Redesigning a minibinder against a ProQ/FinO domain

The target was a ProQ/FinO domain-containing protein from Morganellaceae.

Target sequence: MTRYWPELFPDGQLRPMKIGLKEDLLLDRKVRELPVSVRTLTRCLSSVSYAGGYRLTVIAGAARYDKDGHSCGTVTPEEETDSVKRLEKLRKRQAKGKAE

Starting binder sequence: LSAKLLKLYDEIFDIIPDEMDPKMDKLFSLFKKGLVSKKEEKKVEKALEKAVDILMNDGDPYAMMKAGDMLEDLYDDVEDGAKKLEKALKNS

The two are predicted to dock like this:
Amino acid sequence: MTRYWPELFPDGQLRPMKIGLKEDLLLDRKVRELPVSVRTLTRCLSSVSYAGGYRLTVIAGAARYDKDGHSCGTVTPEEETDSVKRLEKLRKRQAKGKAE
Amino acid sequence: LSAKLLKLYDEIFDIIPDEMDPKMDKLFSLFKKGLVSKKEEKKVEKALEKAVDILMNDGDPYAMMKAGDMLEDLYDDVEDGAKKLEKALKNS
């Protein structure tokens, strides 16, 4: 994914993605005839979205970025609230697995 | 295993987060061992169907994040159920 859209995560740093980013990438993929399937692109985006490092960037008011590295929208308070709840659940799971 | 569940498993394999691969493999192995109840099987089928729909048809990063969370929660629930069933089989 970074090979075809290097501006999306500069230096490999995860940051909030533009709402509708997948549609933009699918369109650009078709226009540029990139050798990446829809399913492969979906897997890449789902992997980024699920990554713990990505969830840490989901803070209310944080900028979202498009495929060209331009800011496009912001993270909502509802998303941050859900992210905090999820991080706490993951912390509890890690602690439980360590105690075993 | 139902034909619908096997189709859903095939559909989801290529689109789920990389980190979910070991969990999905383990979930499938629990089905092969008969450690998943009919109730849990229906729950898995429904969750996989919803996850495929979100991942393929919803381009929203938030929705994709929640799909991953749903699959993780599903795995945890089924694994807990499998432990209980395995314990019950030892006690009989």
């Amino acid at each position: 994914m970074t090979r075809y859209w290097p501006e999306l995560f500069p230096d490999g740093q995860l940051r909030p993605m533009k709402i509708g980013l997948k549609e933009d990438l699918l369109l650009d993929r078709k226009v540029r005839e990139l050798p990446v399937s829809v399913r492969t692109l979906t897997r890449c985006l789902s992997s980024v979205s699920y990554a713990g490092g990505y969830r840490l960037t989901v803070i209310a008011g944080a900028a979202r970025y498009d495929k060209d590295g331009h800011s496009c929208g912001t993270v909502t308070p509802e998303e941050e609230t859900d992210s905090v709840k999820r991080l706490e659940k993951l912390r509890k799971r890690q602690a439980k697995g360590k105690a075993e | 295993l139902s034909a619908k569940l096997l189709k859903l498993y095939d559909e989801i394999f290529d689109i789920i987060p990389d980190e979910m691969d070991p969990k999905m493999d383990k979930l499938f192995s629990l089905f092969k061992k008969g450690l998943v109840s009919k109730k849990e099987e229906k729950k898995v089928e429904k969750a996989l169907e919803k996850a495929v729909d979100i991942l393929m048809n919803d381009g929203d990063p938030y929705a994709m994040m929640k799909a991953g969370d749903m699959l993780e929660d599903l795995y945890d629930d089924v694994e807990d159920g499998a432990k209980k069933l395995e314990k019950a089989l030892k006690n009989s």

Every structure and outcome described here was computed, so the verdicts reflect predictions and not measured affinities.

The first round applied P17G+G59Q to the starting design, the initial template. Binder loop residue P17 rested against target S46, S47 and Y50, while G59, in another loop, grazed target G20, L21 and K22. The variant ranked far worse and could not be placed confidently on the target. Glycine may have loosened a loop that proline held in shape, or glutamine may have crowded the other loop.

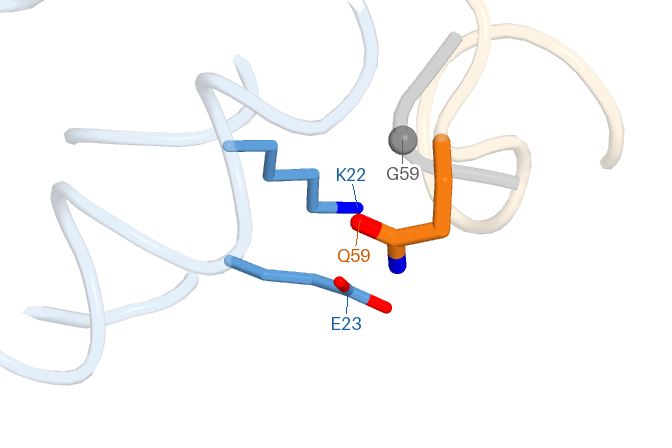
G59Q near target K22 and E23, with the old residue in gray, the new one in orange and target residues in blue. The close-ups each come from a single predicted structure, whose polar contacts are dashed; the text goes by what most predictions agree on, which may be fewer bonds.

Round two tried D60Y, at a binder loop position that only brushed target I19. The predicted effect was negative, and no reliable pose emerged. So faint a contact explains little, but an aspartate just ahead of helix 4 could have helped to cap that helix.

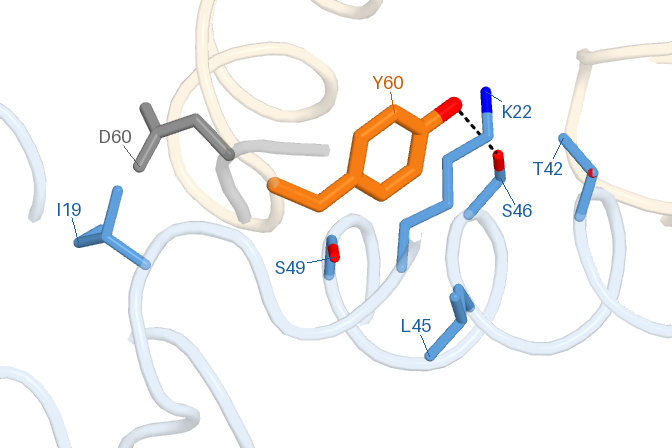
D60Y with target I19, K22, T42, L45, S46 and S49.

Next came E19W+G68I. Binder E19, in helix 2, lay against target Y50, and G68, in helix 4, just reached the same residue. The pair was predicted to weaken binding greatly, leaving the binding mode uncertain. Two bulky side chains may have overfilled the space around that tyrosine.

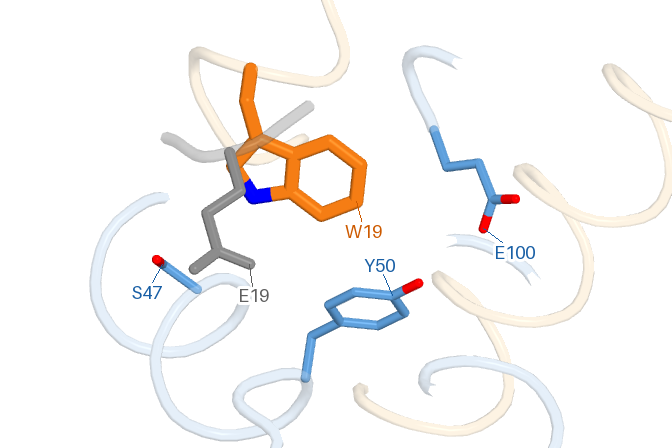
E19W with target S47, Y50 and E100.

Round four combined D14Y+G68E. In binder helix 1, D14 packed against target R39 and formed a salt bridge with it, while G68 had its light contact with target Y50. The design ranked worse. Y14 kept the packing without the charge pair. E68 fitted against target S46, S49 and Y50, hydrogen bonded to the latter two and paired with target R55. These gains were apparently outweighed by losses, which included the contacts of binder E11 and I15 with target R39 and of binder D18 with target S47.

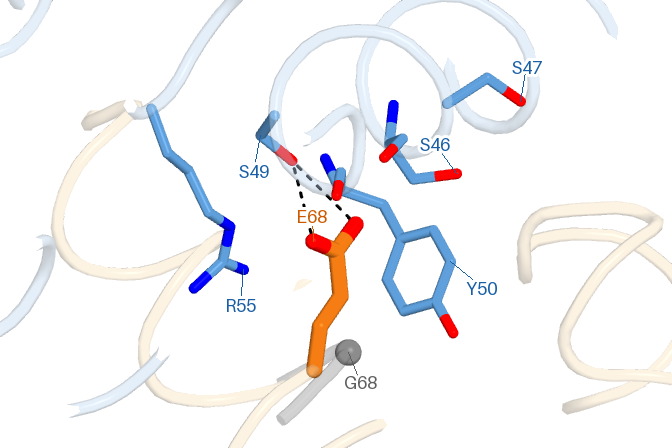
G68E among target S46, S47, S49, Y50 and R55.

The single swap M64K changed a helix 4 methionine that sat against target L45 and S46. It was predicted to destabilize the complex, and the binder's placement became unreliable. A positive charge probably suited this partly nonpolar patch poorly, especially on so basic a target.

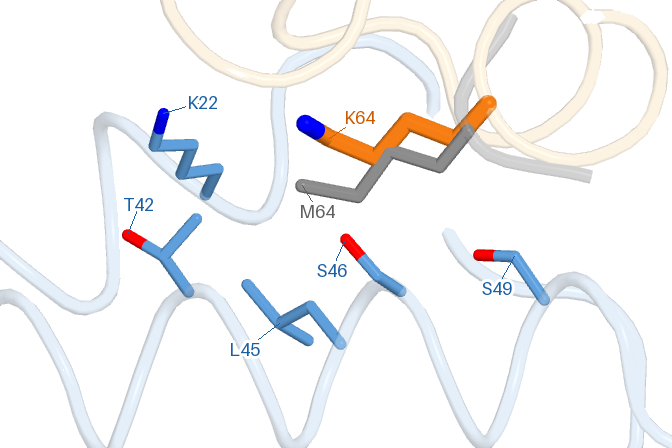
M64K near target K22, T42, L45, S46 and S49.

Round six tested I15H in helix 1. The isoleucine packed against target R39 and T42, with a backbone hydrogen bond to target S46. This variant ranked worse and had no dependable pose. The flat, more polar histidine was likely a poor substitute against the hydrocarbon parts of arginine and threonine.

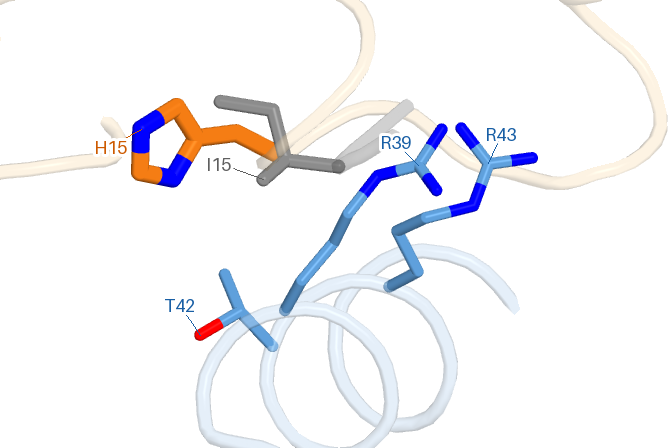
I15H beside target R39, T42 and R43.

K23D reversed the charge of a helix 2 residue that skimmed target Y50. Its predicted effect was negative. D23 formed a salt bridge with target R93, but binder D76 lost its packing on that arginine, and binder M65 lost target Y54. Binder K83 also came near the like-charged target K96. The new ion pair may have come at the expense of the overall fit.

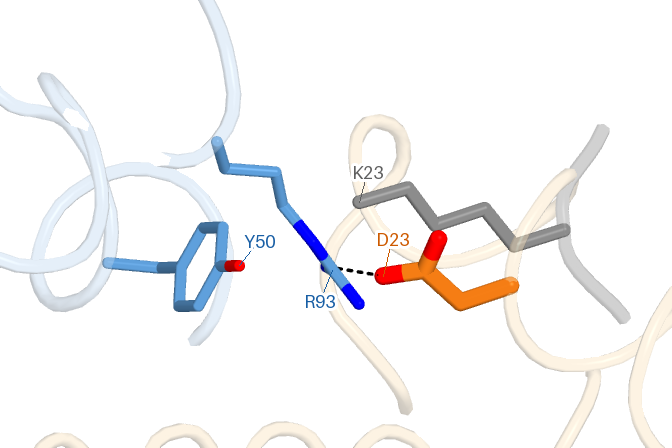
K23D with target Y50 and R93.

Round eight introduced E11K+D21L. Binder E11 made a backbone hydrogen bond to target R39, and D21, in helix 2, formed a salt bridge with target R43. The ranking was essentially unchanged, and the template was retained. Neither new residue held a steady contact, and binder F13 lost its backbone bond to R43, which suggested that these interactions were dispensable.

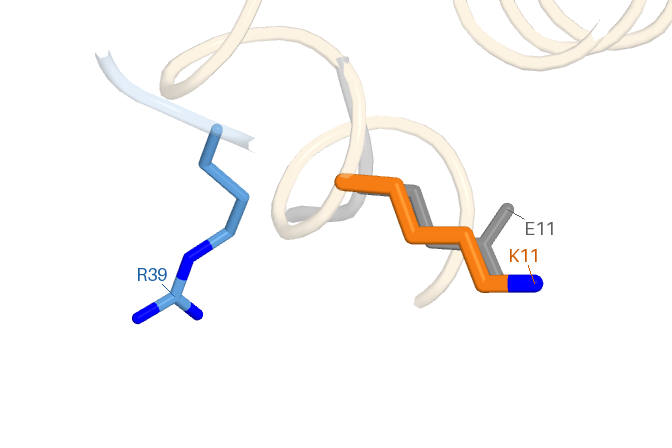
E11K near target R39.

Y62H+D76Y altered two sites along helix 4. Binder Y62 lay against target E79 and D82, while D76 both packed and paired its charge with target R93. The design ranked better and became the template. H62 kept the packing and added a hydrogen bond to D82, and Y76 rested on R93 without a salt bridge. Either the new bond or an aromatic ring against arginine could have helped, even though binder D60 now sat near the like-charged target E79.

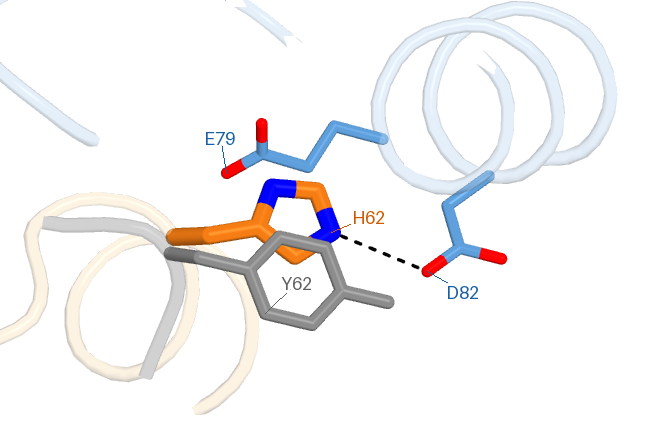
Y62H beside target E79 and D82.

Round ten made D69Q+D73Y on this template. In helix 4, D69 formed salt bridges with target R55 and R86, and D73 with target R86, K89 and R93. The swaps were predicted to destabilize the complex severely, and no trustworthy pose remained. Removing both charges probably left this basic patch without enough acidic partners.

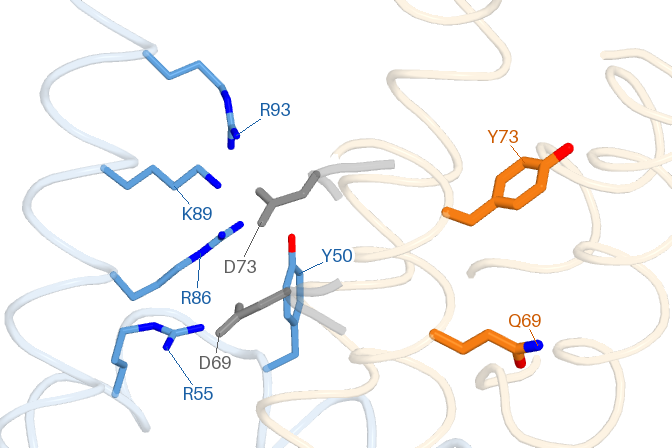
D69Q+D73Y laid onto the template's pose, with target Y50, R55, R86, K89 and R93.

P17W+E72K followed. Binder P17 nestled against target S46, S47 and Y50. E72, in helix 4, packed against and hydrogen bonded to that tyrosine, and paired with target R86 and R93. The variant ranked far worse, with no confident placement. Tryptophan may not have fitted the proline's site, and lysine would have faced repulsion from the arginines, but the two effects could not be separated.

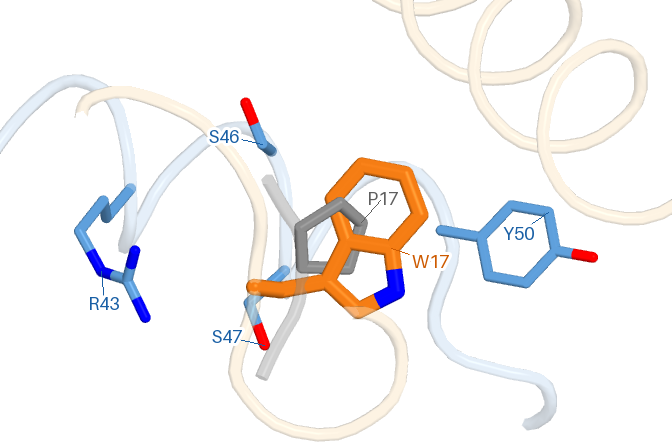
P17W with target R43, S46, S47 and Y50.

Round twelve tried I16Y, at a binder loop residue with a backbone hydrogen bond to target R43. The swap was predicted to weaken binding. Y16 lost that bond and only grazed target R43 and S46. Farther away, target R93 traded binder E72 and D73 for binder E79 and D80. The large ring may have disturbed the loop and shifted how the binder sat.

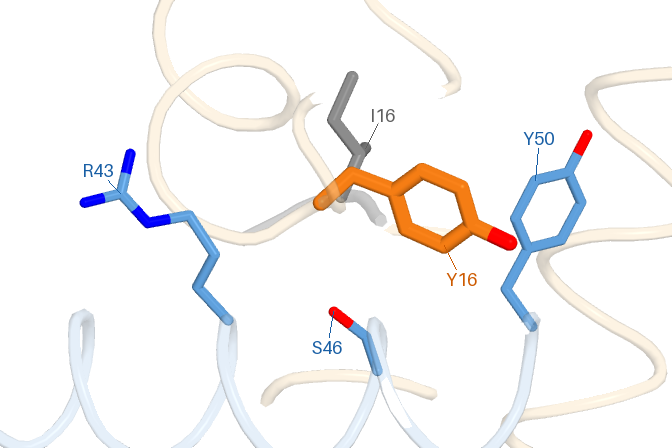
I16Y near target R43, S46 and Y50.

K66R+D73I returned to helix 4, where K66 paired with target D82 and D73 with target R86, K89 and R93. The predicted effect was strongly negative, and the complex could not be modelled with confidence. Since K66R preserved its charge, and the earlier variant lacking D73 had also fared badly, the lost aspartate was the likelier cause.

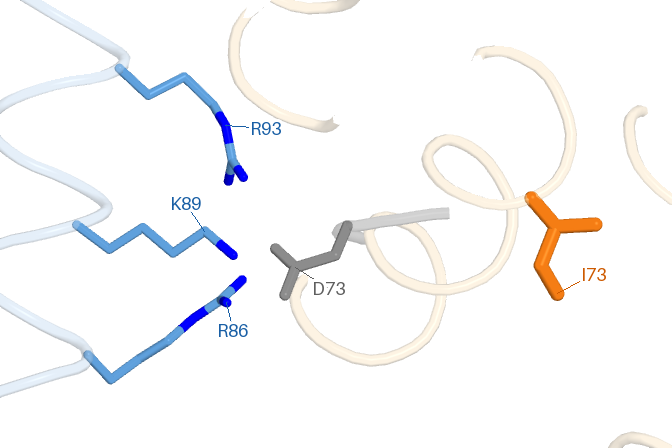
D73I laid onto the template's pose, with target R86, K89 and R93.

Round fourteen joined L55I+D60L. Binder L55, in helix 3, made a backbone hydrogen bond to target K22, and D60 lay near the negative charge of target E79. The result ranked worse. I55 kept the bond, L60 merely brushed target I19, and target R93 left binder E72 and D73 for binder D80. Relieving the repulsion brought no net gain, consistent with a structural role for D60.

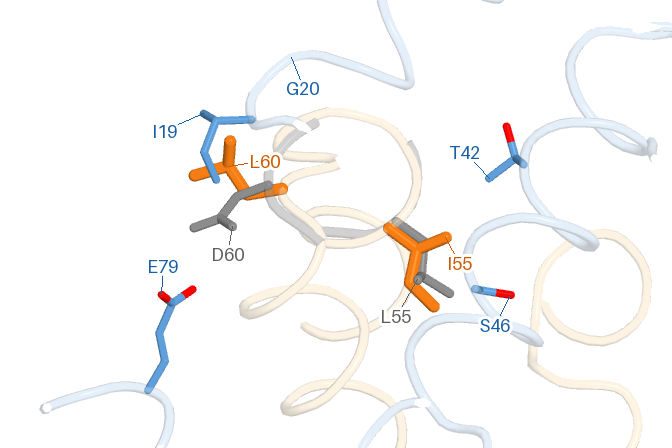
L55I+D60L with target I19, G20, T42, S46 and E79.

D18F+D21L replaced two helix 2 aspartates that formed salt bridges with target R43. D18 also had a backbone bond to target S47. The predicted effect was neutral, so the template stood. F18 retained that bond and packed against R43, L21 hardly reached the arginine, and binder D14 gained a backbone bond to it. These contacts may have made up for the lost charges.

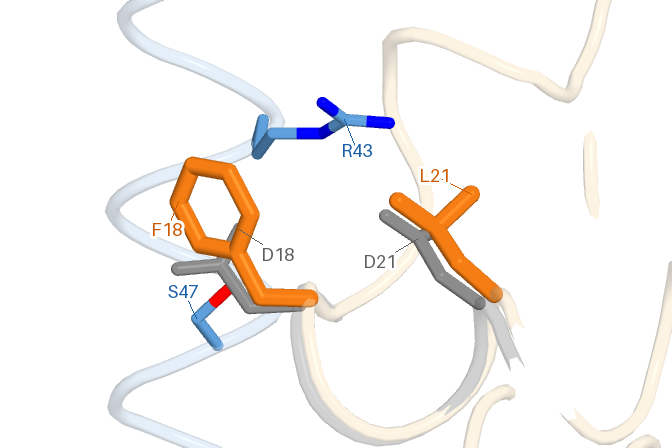
D18F+D21L beside target R43 and S47.

Round sixteen placed P61M+M65D near the start of helix 4. Binder P61 touched target M17, and M65 packed against target S49, Y54 and R55. The pair was predicted to weaken binding sharply. M61 contacted target M17 and I19, with a backbone bond to the latter, while D65 exchanged the methionine's packing for a salt bridge with R55. Target D82 also lost its bonds to binder H62 and K66. The new polar contacts probably could not repay these losses, although removing the proline may have mattered too.

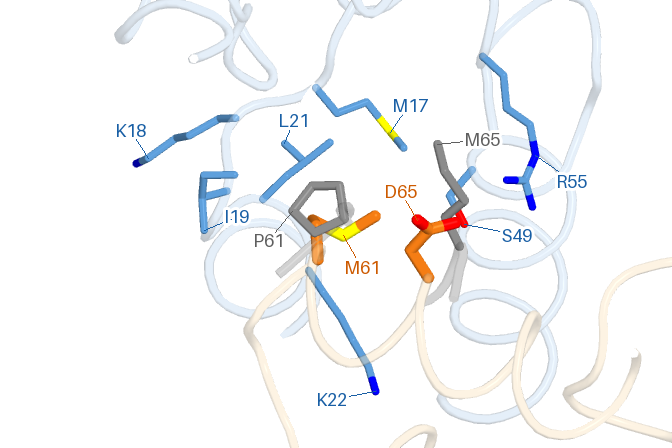
P61M+M65D with target residues including M17, I19, K22, S49 and R55.

I16A+H62Y shortened a loop side chain and restored the original tyrosine. Binder I16 had its backbone bond to target R43, and H62 lay against target E79 and D82, hydrogen bonding to D82. The design ranked about level with the template and was not adopted. Both new residues reproduced the old contacts. This hinted that histidine was not essential to the gain in round nine, though I16A could have masked a difference.

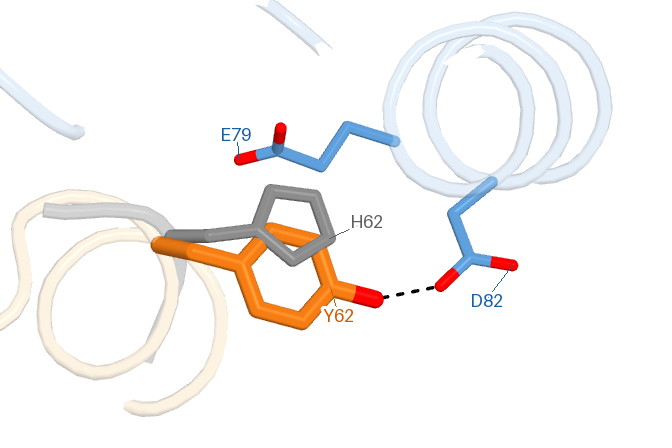
H62Y beside target E79 and D82.

Round eighteen tested M64W, again replacing the methionine that rested on target L45 and S46. The swap was predicted to stabilize the complex and was carried into the template. W64 kept target L45 and reached target M17, K22 and S49. New backbone hydrogen bonds linked binder G59 to target G20 and binder M65 to target S49, while binder E72 lost its packing on target Y50. Together with M64K, this suggested a roomy site that preferred a large, mostly nonpolar side chain.

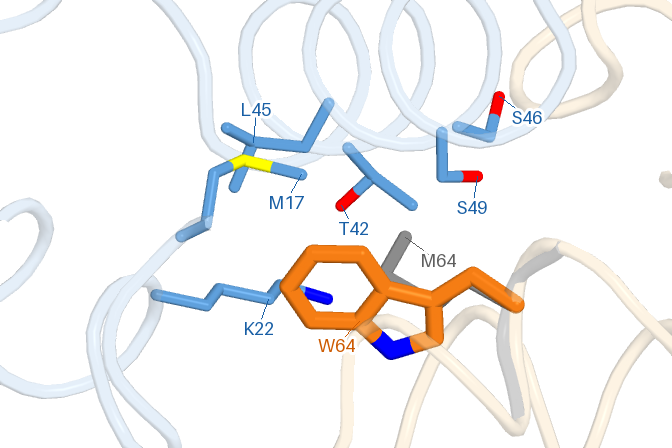
M64W among target M17, K22, T42, L45, S46 and S49.

Round nineteen added Y9F+I16A. Binder Y9, in helix 1, had no lasting contact with the target, and I16 made its backbone bond to target R43. The predicted effect was positive, and both swaps were kept. F9 also lacked a steady contact and A16 preserved the bond, so the contacts did not explain the gain.

This design was the best overall. It carried Y9F+I16A+Y62H+M64W+D76Y and ranked far better than the start, with a confidently predicted interface.

Final binder sequence: LSAKLLKLFDEIFDIAPDEMDPKMDKLFSLFKKGLVSKKEEKKVEKALEKAVDILMNDGDPHAWMKAGDMLEDLYYDVEDGAKKLEKALKNS

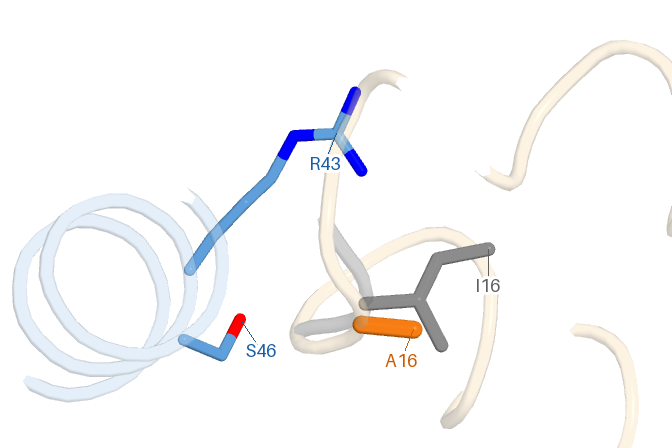
I16A near target R43 and S46.



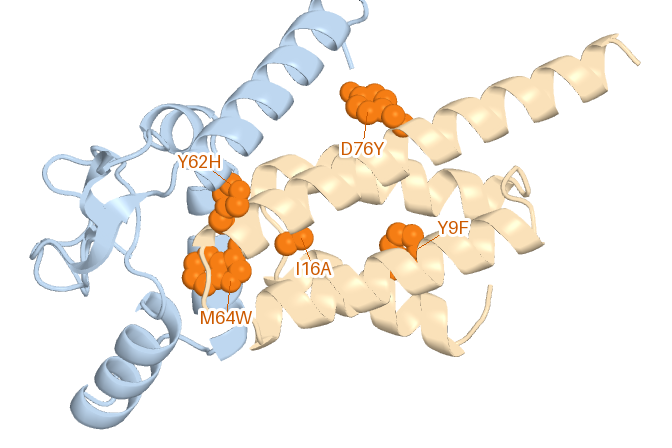
The final complex, with the target in pale blue, the binder in pale orange and side chains that differ from the start as orange spheres.

The predictions favored a binder whose helix 4 offered nonpolar packing followed by an acidic stripe. Tryptophan at 64 covered target M17, K22, L45 and S49, flanked by binder P61 on target M17 and I19 and binder M65 on target Y54 and R55. Binder D69, E72 and D73 met the basic patch of target R55, R86, K89 and R93, and every variant that removed any of them ranked far worse, though none was changed alone. Histidine or tyrosine suited position 62, and tyrosine at 76 fitted against target R93.

Elsewhere, the predictions favored keeping binder D14 and I15 against target R39, P17 against target S46, S47 and Y50, and G59 and D60 ahead of helix 4. Position 16 accepted alanine or isoleucine, and the acids at 11, 18 and 21 appeared replaceable. The changes to avoid were charges at 64 or 65, histidine at 15, tyrosine at 16 and probably extra bulk around target Y50. New salt bridges that came with a loss of existing packing were consistently disfavored.